# Substitutions in a minibinder against a glutamine amidotransferase domain

The target was a glutamine amidotransferase domain-containing protein from Bacteroidota.

Target sequence: MPLTVLLLDNYDSFTYMLKDYIEQHEAVCKVLRNDDLDVFNNLQLFDAIVLSPGPQAPKDAGLLMKVIEQSFQHKPILGVCLGHQAIGEFFGATLVKAAFPMHGKVDSILHTQDELFHSVPQTFSATRYHSLLLTQMPECLSVIAKSSQNEVMALKHKQLPIWGIQFHPESCQTEYGVTMIKNFLLAATPKQ

Starting binder sequence: QYRYDYEISFDEAERLIREIVNDPSLSDYERYERLSALFEYAHKNFPLPERMELYPVNWVLMQ

Computed backbone of the complex, before any changes:
């Protein structure tokens, strides 16, 4: 049976592009907005969760932090941009203003060969669109990718199947975006 | 929730993306509503290869 994925929409204009990337791997993807209480009535129906990009900060994104709180112990999670920042803050990282805000710029990303990056060259180009960055990463999170300026670009929880990426895999200017989404979905699939 | 209740061709969808991004009269919320609805329309009405060609137009939205 195909993996059923919740895509939590943080009012991101590009949510349906990310949905297409998820669906390319034979997953069933349901989009619900971050202020839709039906998310909580239906959490048990989803095998995995993807947290979309969005404006502002995680504290401003409806029920985003509550969704993480209610699902992190039992569901694989991938956070993208705002979603990455929300995961980091939830586990104790500090969100700060970036020295150089990015508005659709392509940058070079170096990764640590985490399973999220299987079949992705260790250095690749990705689109960045954010003014905030995670710092002061807690012991329970690993930094699995960085920018050329040593900024945190991806995270992994050391014990739980939870990833975040600060860049936009759904951008046409991001190399291997479909591959990284596939790698998350494979990691989210039960091994039985 | 904003909806497109008329038929939109691929060429019209491309033009609408550029117009919505560049319309100074729209709030951030209004811009989100129109773009999200347009890409949902494309998901429902264009085959995958065709709607994936709309994604390069989005570079304007990322600047």
């Amino acid at each position: 049976m195909p993996l059923t994925v919740l895509l939590l929409d943080n009012y991101d204009s590009f949510t349906y592009m990310l949905k297409d990337y998820i669906e390319q791997h034979e997953a069933v993807c349901k989009v619900l907005r971050n202020d839709d209480l039906d998310v909580f009535n239906n959490l048990q129906l989803f095998d995995a969760i993807v947290l979309s990009p969005g404006p502002q900060a995680p504290k401003d994104a409806g029920l985003l932090m509550k969704v993480i709180e209610q699902s992190f112990q039992h569901k694989p999670i991938l956070g993208v941009c705002l979603g990455h920042q929300a995961i980091g803050e939830f586990f104790g990282a500090t969100l700060v203003k970036a020295a150089f805000p990015m508005h659709g710029k392509v940058d070079s990303i170096l990764h640590t060969q985490d399973e999220l990056f299987h079949s992705v060259p260790q250095t690749f180009s990705a689109t960045r669109y954010h003014s905030l960055l995670l710092t002061q990463m807690p012991e329970c999170l690993s930094v699995i990718a960085k920018s050329s300026q040593n900024e945190v670009m991806a995270l992994k929880h050391k014990q739980l199947p939870i990833w975040g990426i600060q860049f936009h895999p759904e951008s046409c200017q991001t190399e291997y975006g479909v591959t990284m989404i596939k790698n998350f979905l494979l990691a989210a699939t039960p091994k039985q | 929730q904003y909806r497109y209740d008329y038929e939109i061709s691929f060429d019209e969808a491309e033009r609408l993306i550029r117009e919505i991004v560049n319309d100074p009269s729209l709030s951030d919320y209004e811009r989100y509503e129109r773009l999200s609805a347009l890409f949902e329309y494309a998901h429902k009405n264009f085959p995958l290869p065709e709607r994936m060609e709309l994604y390069p137009v989005n570079w304007v939205l990322m600047q």

All structures and effects on binding described here were computational predictions, not measurements.

## The target helix around Tyr16 and Asp20

The first variant, Glu40Phe, replaced a glutamate in the binder's helix 2 that lay against target Tyr16. It was predicted to bind less tightly than the starting design and was set aside. The complex could not be modelled with confidence, so the contacts offered no explanation.

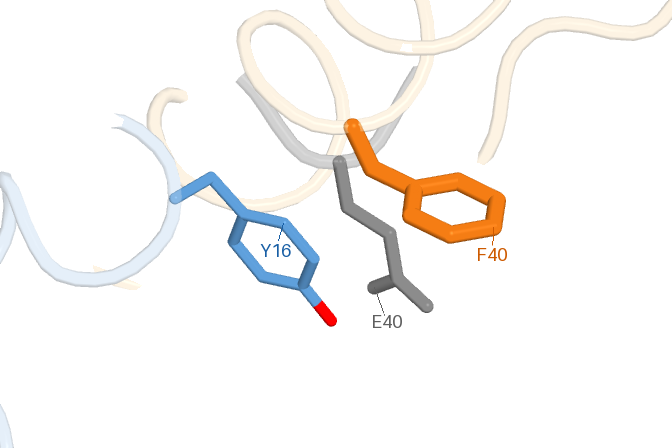
Glu40Phe beside target Tyr16, with the old side chain in gray, the new one in orange and the target in blue. Here and below, any dashes link polar atoms that lie close in one sampled model; only those that persist from model to model count as bonds in the text.

Gln1Thr/Tyr55Leu changed the binder's first residue, which touched target Arg33, and a helix 3 tyrosine that rested on target Met17 and Asp20 and hydrogen-bonded to the latter. Against the starting design, the pair likely lost on binding by a wide margin and was dropped. No reliable pose emerged. Leucine cannot supply the tyrosine's hydrogen bond, a plausible cost, although the two substitutions could not be separated.

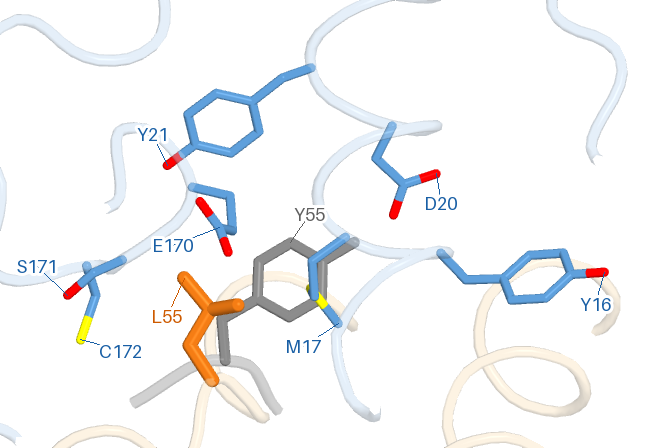
Tyr55Leu among target Tyr16, Met17, Asp20, Tyr21 and Cys172.

## The Tyr11 loop and the neighbouring helix

Tyr29Arg exchanged a helix 2 residue that leaned on target Tyr11. The predicted interface became stronger, making this the best design so far. Arg29 still lay against Tyr11, while binder Tyr32 gained packing on target Asp9 and binder Arg51 lost packing on target Asp20. Arginine's long chain and flat, charged tip can both lie along an aromatic ring, which may have suited this site.

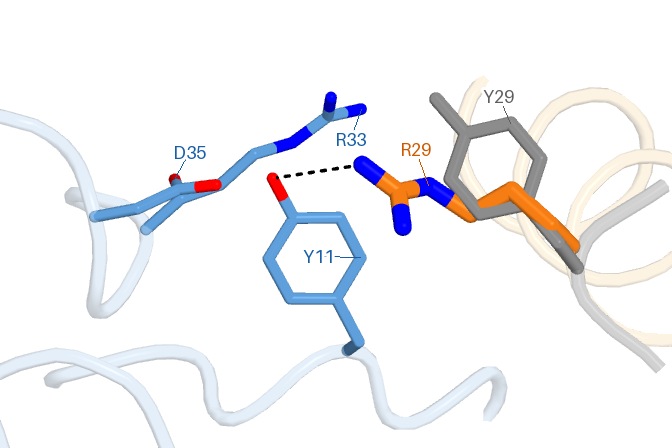
Tyr29Arg with target Tyr11, Arg33 and Asp35.

Ser36Arg/Tyr55Phe altered a binder serine that only grazed target Asp9 and Tyr16, along with the tyrosine bonded to target Asp20. The variant's predicted grip was far looser than that of the best design so far, and it was discarded. Its placement on the target was uncertain. Phenylalanine lacks the hydroxyl that reached Asp20, but crowding by the much larger Arg36 could also have been responsible.

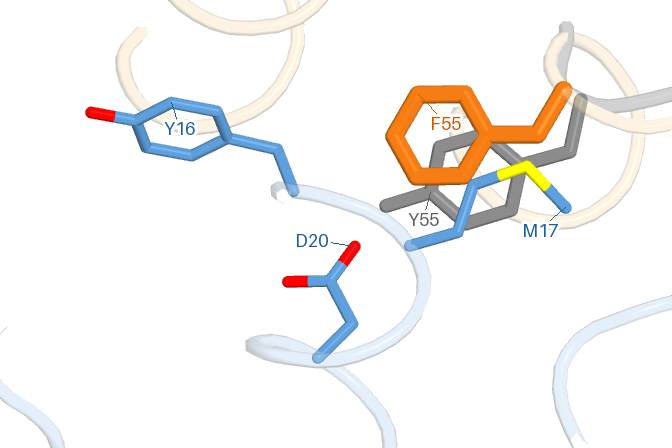
Tyr55Phe with target Tyr16, Met17 and Asp20.

Arg29Thr shortened the binder side chain lying on target Tyr11. With it in place, the modelled binder appeared to underperform the best design so far, so Arg29 stayed. Thr29 made no lasting contact, and farther away binder Met52 and Trp59 lost their packing on target Tyr21 and Phe14, respectively. Threonine was probably too short to reach Tyr11.

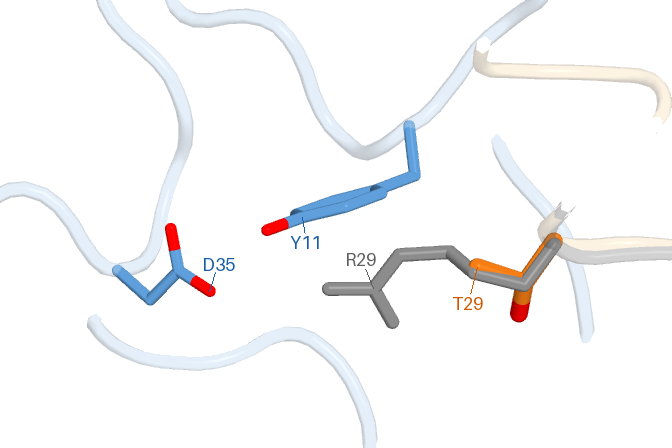
Arg29Thr near target Tyr11 and Asp35.

Leu35Ile/Leu48Gln replaced two binder leucines, the first touching target Ser13 and the second target Asp20 and Gln24. This binder was predicted to bind far less tightly and was not kept. Without a trustworthy pose, the cause remained open. Isoleucine branches close to the backbone and glutamine is polar, so either might have disturbed the packing.

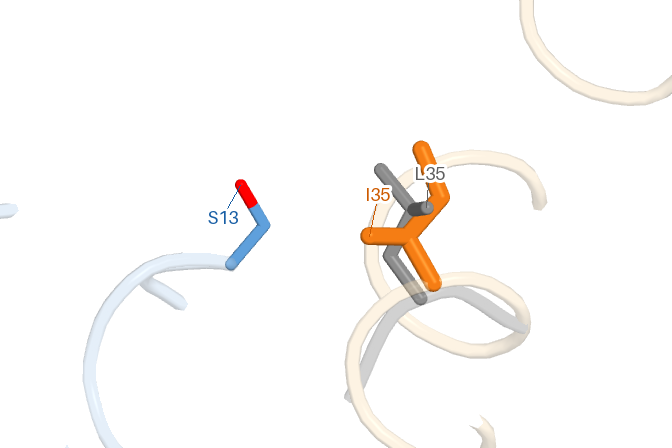
Leu35Ile beside target Ser13, with the variant superimposed on the earlier design's pose.

## Binder helix 3 along Phe14 and Met17

Pro56Asp/Asn58Val changed two helix 3 residues: the proline touched target Cys172, and the asparagine sat against target Phe14 and Met17. The pair likely won on binding and became the best design so far, with Arg29 retained. Both new residues kept the old partners, and binder Trp59 gained a hydrogen bond to the backbone of target Glu170. Valine plausibly suited the nonpolar surface better than asparagine, and removing a proline may have relaxed the helix, but neither was tested alone.

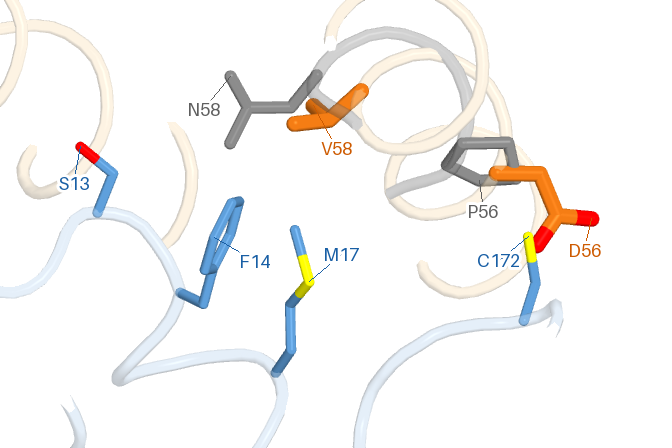
Pro56Asp/Asn58Val with target Ser13, Phe14, Met17 and Cys172.

Tyr55Val replaced, on its own, the binder tyrosine that spanned target Met17 and Asp20. The computed interface became much weaker, and the tyrosine was retained. Val55 touched Met17 but neither packed against Asp20 nor bonded to it. Binder Phe39 and Trp59 also lost Met17, and binder Tyr32 traded packing on target Asp9 for Ser13. The tyrosine therefore seemed to provide both a polar anchor and bulk that supported nearby packing.

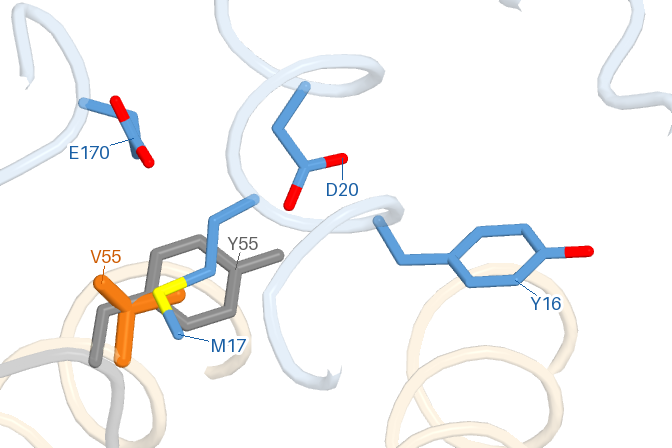
Tyr55Val with target Tyr16, Met17, Asp20 and Glu170.

Arg29Gly/Tyr55Trp removed the binder side chain on target Tyr11 and enlarged the ring on target Met17 and Asp20. The modelled grip was looser than that of the best design so far, and neither substitution was carried forward. Trp55 packed on target Tyr16 and Met17 and still hydrogen-bonded to Asp20, whereas Gly29 had no stable contact. Binder Tyr32, Leu35 and Phe39 lost packing on target Asp9, Ser13 and Met17, respectively. Uncovering Tyr11 may have been enough to explain the loss, leaving tryptophan's own effect unknown.

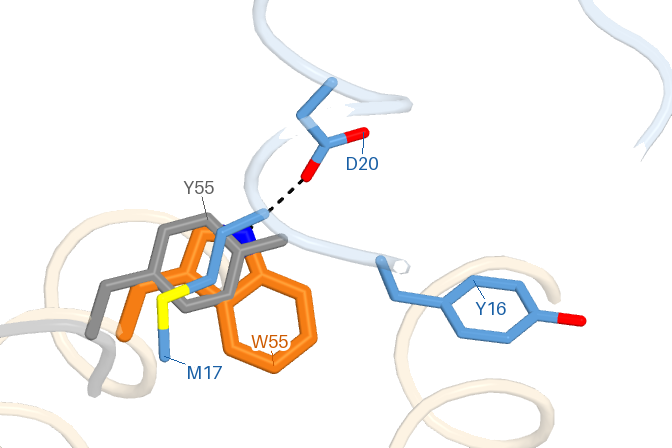
Tyr55Trp with target Tyr16, Met17 and Asp20.

## Binder helix 2 and its helix 3 neighbours

Tyr32Val/Leu48Tyr replaced a binder tyrosine that hydrogen-bonded to target Asp9 and Arg33 and also touched Tyr11 and Asp12, plus the leucine on target Asp20 and Gln24. In the prediction it appeared to match the best design so far, which stayed unchanged. Val32 touched only Asp12, and Tyr48 found no steady partner. Binder Arg51 regained packing on Asp20, but binder Gln1, Phe39 and Val58 lost theirs on target Arg33, Tyr16 and Met17, respectively. The contacts did not explain why these losses cost so little.

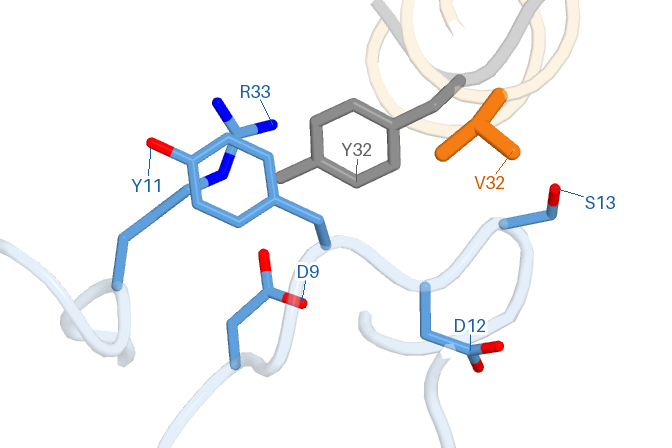
Tyr32Val with target Asp9, Tyr11, Asp12, Ser13 and Arg33.

His43Ser trimmed a binder residue that lay on target Tyr16 and Lys19 and hydrogen-bonded to target Glu23. The variant was predicted to bind about as tightly as the best design so far and was not adopted. Ser43 held none of those contacts, suggesting that they contributed little, perhaps because water can satisfy such charged target residues equally well.

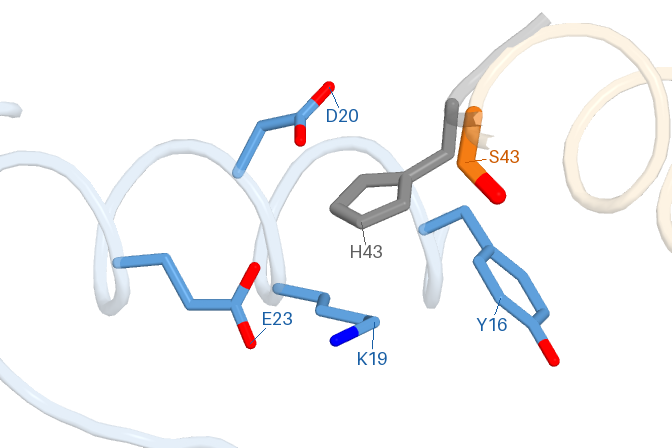
His43Ser with target Tyr16, Lys19, Asp20 and Glu23.

Arg29Tyr restored the binder's original residue where arginine had rested on target Tyr11. It likely tied on binding with the best design so far, and Arg29 remained. Tyr29 packed on Tyr11, binder Glu40 gained a hydrogen bond to target Tyr16, and binder Tyr32 lost packing on target Asp9. Arginine's earlier advantage did not reappear with Asp56 and Val58 present, so reaching Tyr11 may have mattered more than charge.

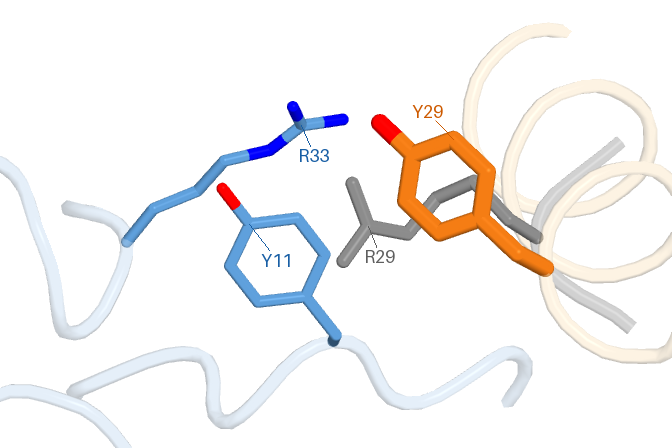
Arg29Tyr with target Tyr11 and Arg33.

Tyr32His/Glu33Thr changed the binder tyrosine bonded to target Asp9 and Arg33, together with the glutamate that formed a salt bridge to Arg33. The predicted interface became weaker, and the pair was dropped. His32 instead touched and hydrogen-bonded to target Ser13, while Thr33 made no persistent contact. Binder Gln1, Arg29 and Phe39 lost packing on target Arg33, Tyr11 and Tyr16, respectively, although binder Gln63 reached target Gln173. Since Val32 had been tolerated with Glu33 present, the lost salt bridge was a reasonable but unproven suspect.

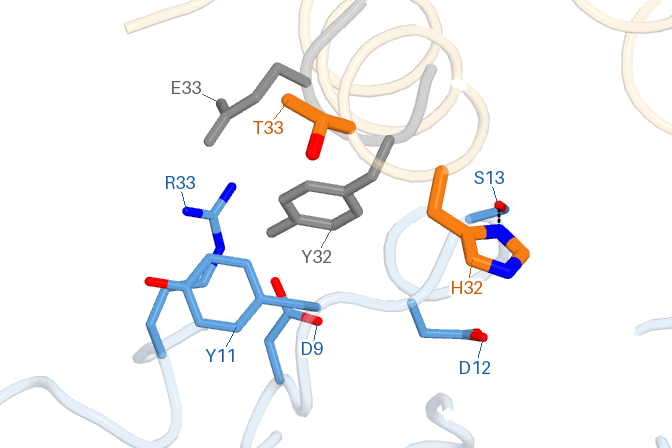
Tyr32His/Glu33Thr with target Asp9, Tyr11, Asp12, Ser13 and Arg33.

Arg31Asn/Glu40Trp replaced a binder arginine that merely brushed target Ser13 and the glutamate against target Tyr16. The computed grip was about the same as before, so the best design so far stood. Asn31 stayed just as marginal, Trp40 lay on Tyr16, and binder Gln63 gained contact with target Gln173. The large ring brought no evident benefit, but its tolerance here argued against blaming bulk alone for the Glu40Phe result.

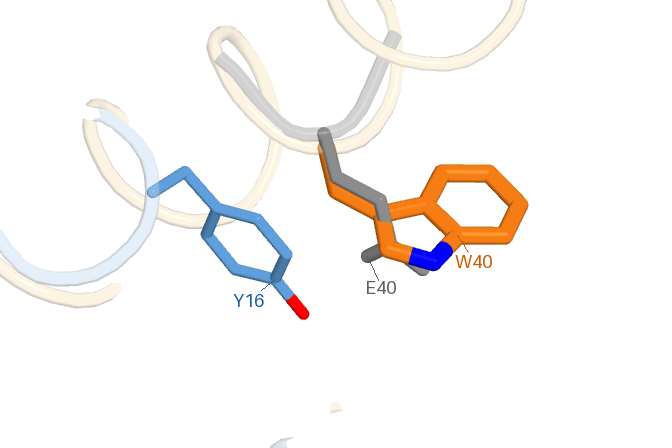
Glu40Trp beside target Tyr16.

Arg29Leu/Val58Leu placed leucine at the binder positions touching target Tyr11 and target Phe14 and Met17. The modelled binder appeared to outbind the best design so far and replaced it. Both leucines kept those partners, and the backbone of binder Met62 gained a hydrogen bond to target Tyr129. Binder Phe39 and Trp59 lost packing on target Met17 and Cys172, respectively. Leucine favors helices and reaches farther than valine, which may have improved the nonpolar fit, although the credit could not be divided between the sites.

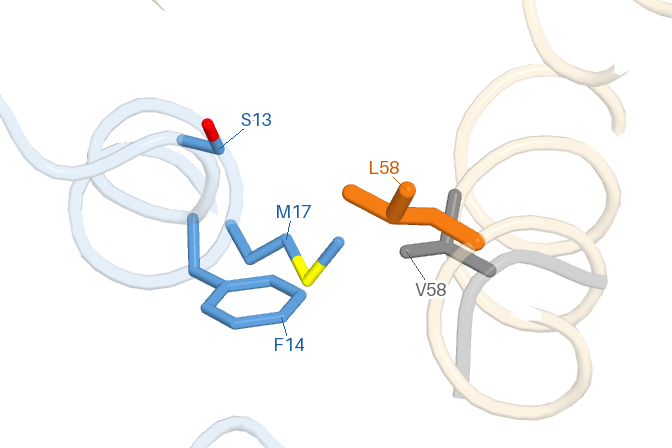
Val58Leu with target Ser13, Phe14 and Met17.

## The complex as a whole

That last variant was the best overall. It differed from the start by Tyr29Leu/Pro56Asp/Asn58Leu and was predicted to bind far better, with a confidently modelled interface.

Final binder sequence: QYRYDYEISFDEAERLIREIVNDPSLSDLERYERLSALFEYAHKNFPLPERMELYDVLWVLMQ

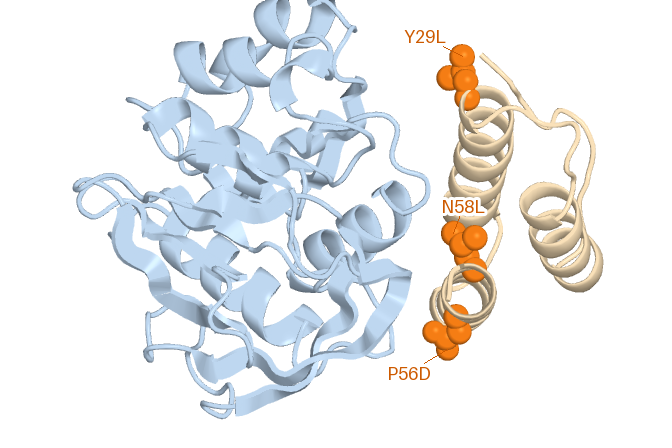
The final complex, with the target in pale blue, the binder in pale orange and side chains that differ from the start as orange spheres.

The predictions favored tyrosine at binder position 55, covering target Met17 and hydrogen-bonding to Asp20. Every variant that replaced it fared worse, though only valine was tested alone. They also favored a nonpolar residue at 58 against target Phe14 and Met17, and a side chain at 29 long enough to lie on target Tyr11, with leucine at both in the best design. Aspartate at 56, beside target Cys172, was favored over proline only as part of a pair.

Binder Trp59, never varied, spanned target Phe14, Met17 and the loop around Glu170. Keeping binder Glu33 paired with target Arg33 looked prudent, while His43 appeared dispensable and Tyr32 could be replaced in one pairing. The predictions argued against small residues at 29 and 55, phenylalanine at 40, and the combination Leu35Ile/Leu48Gln.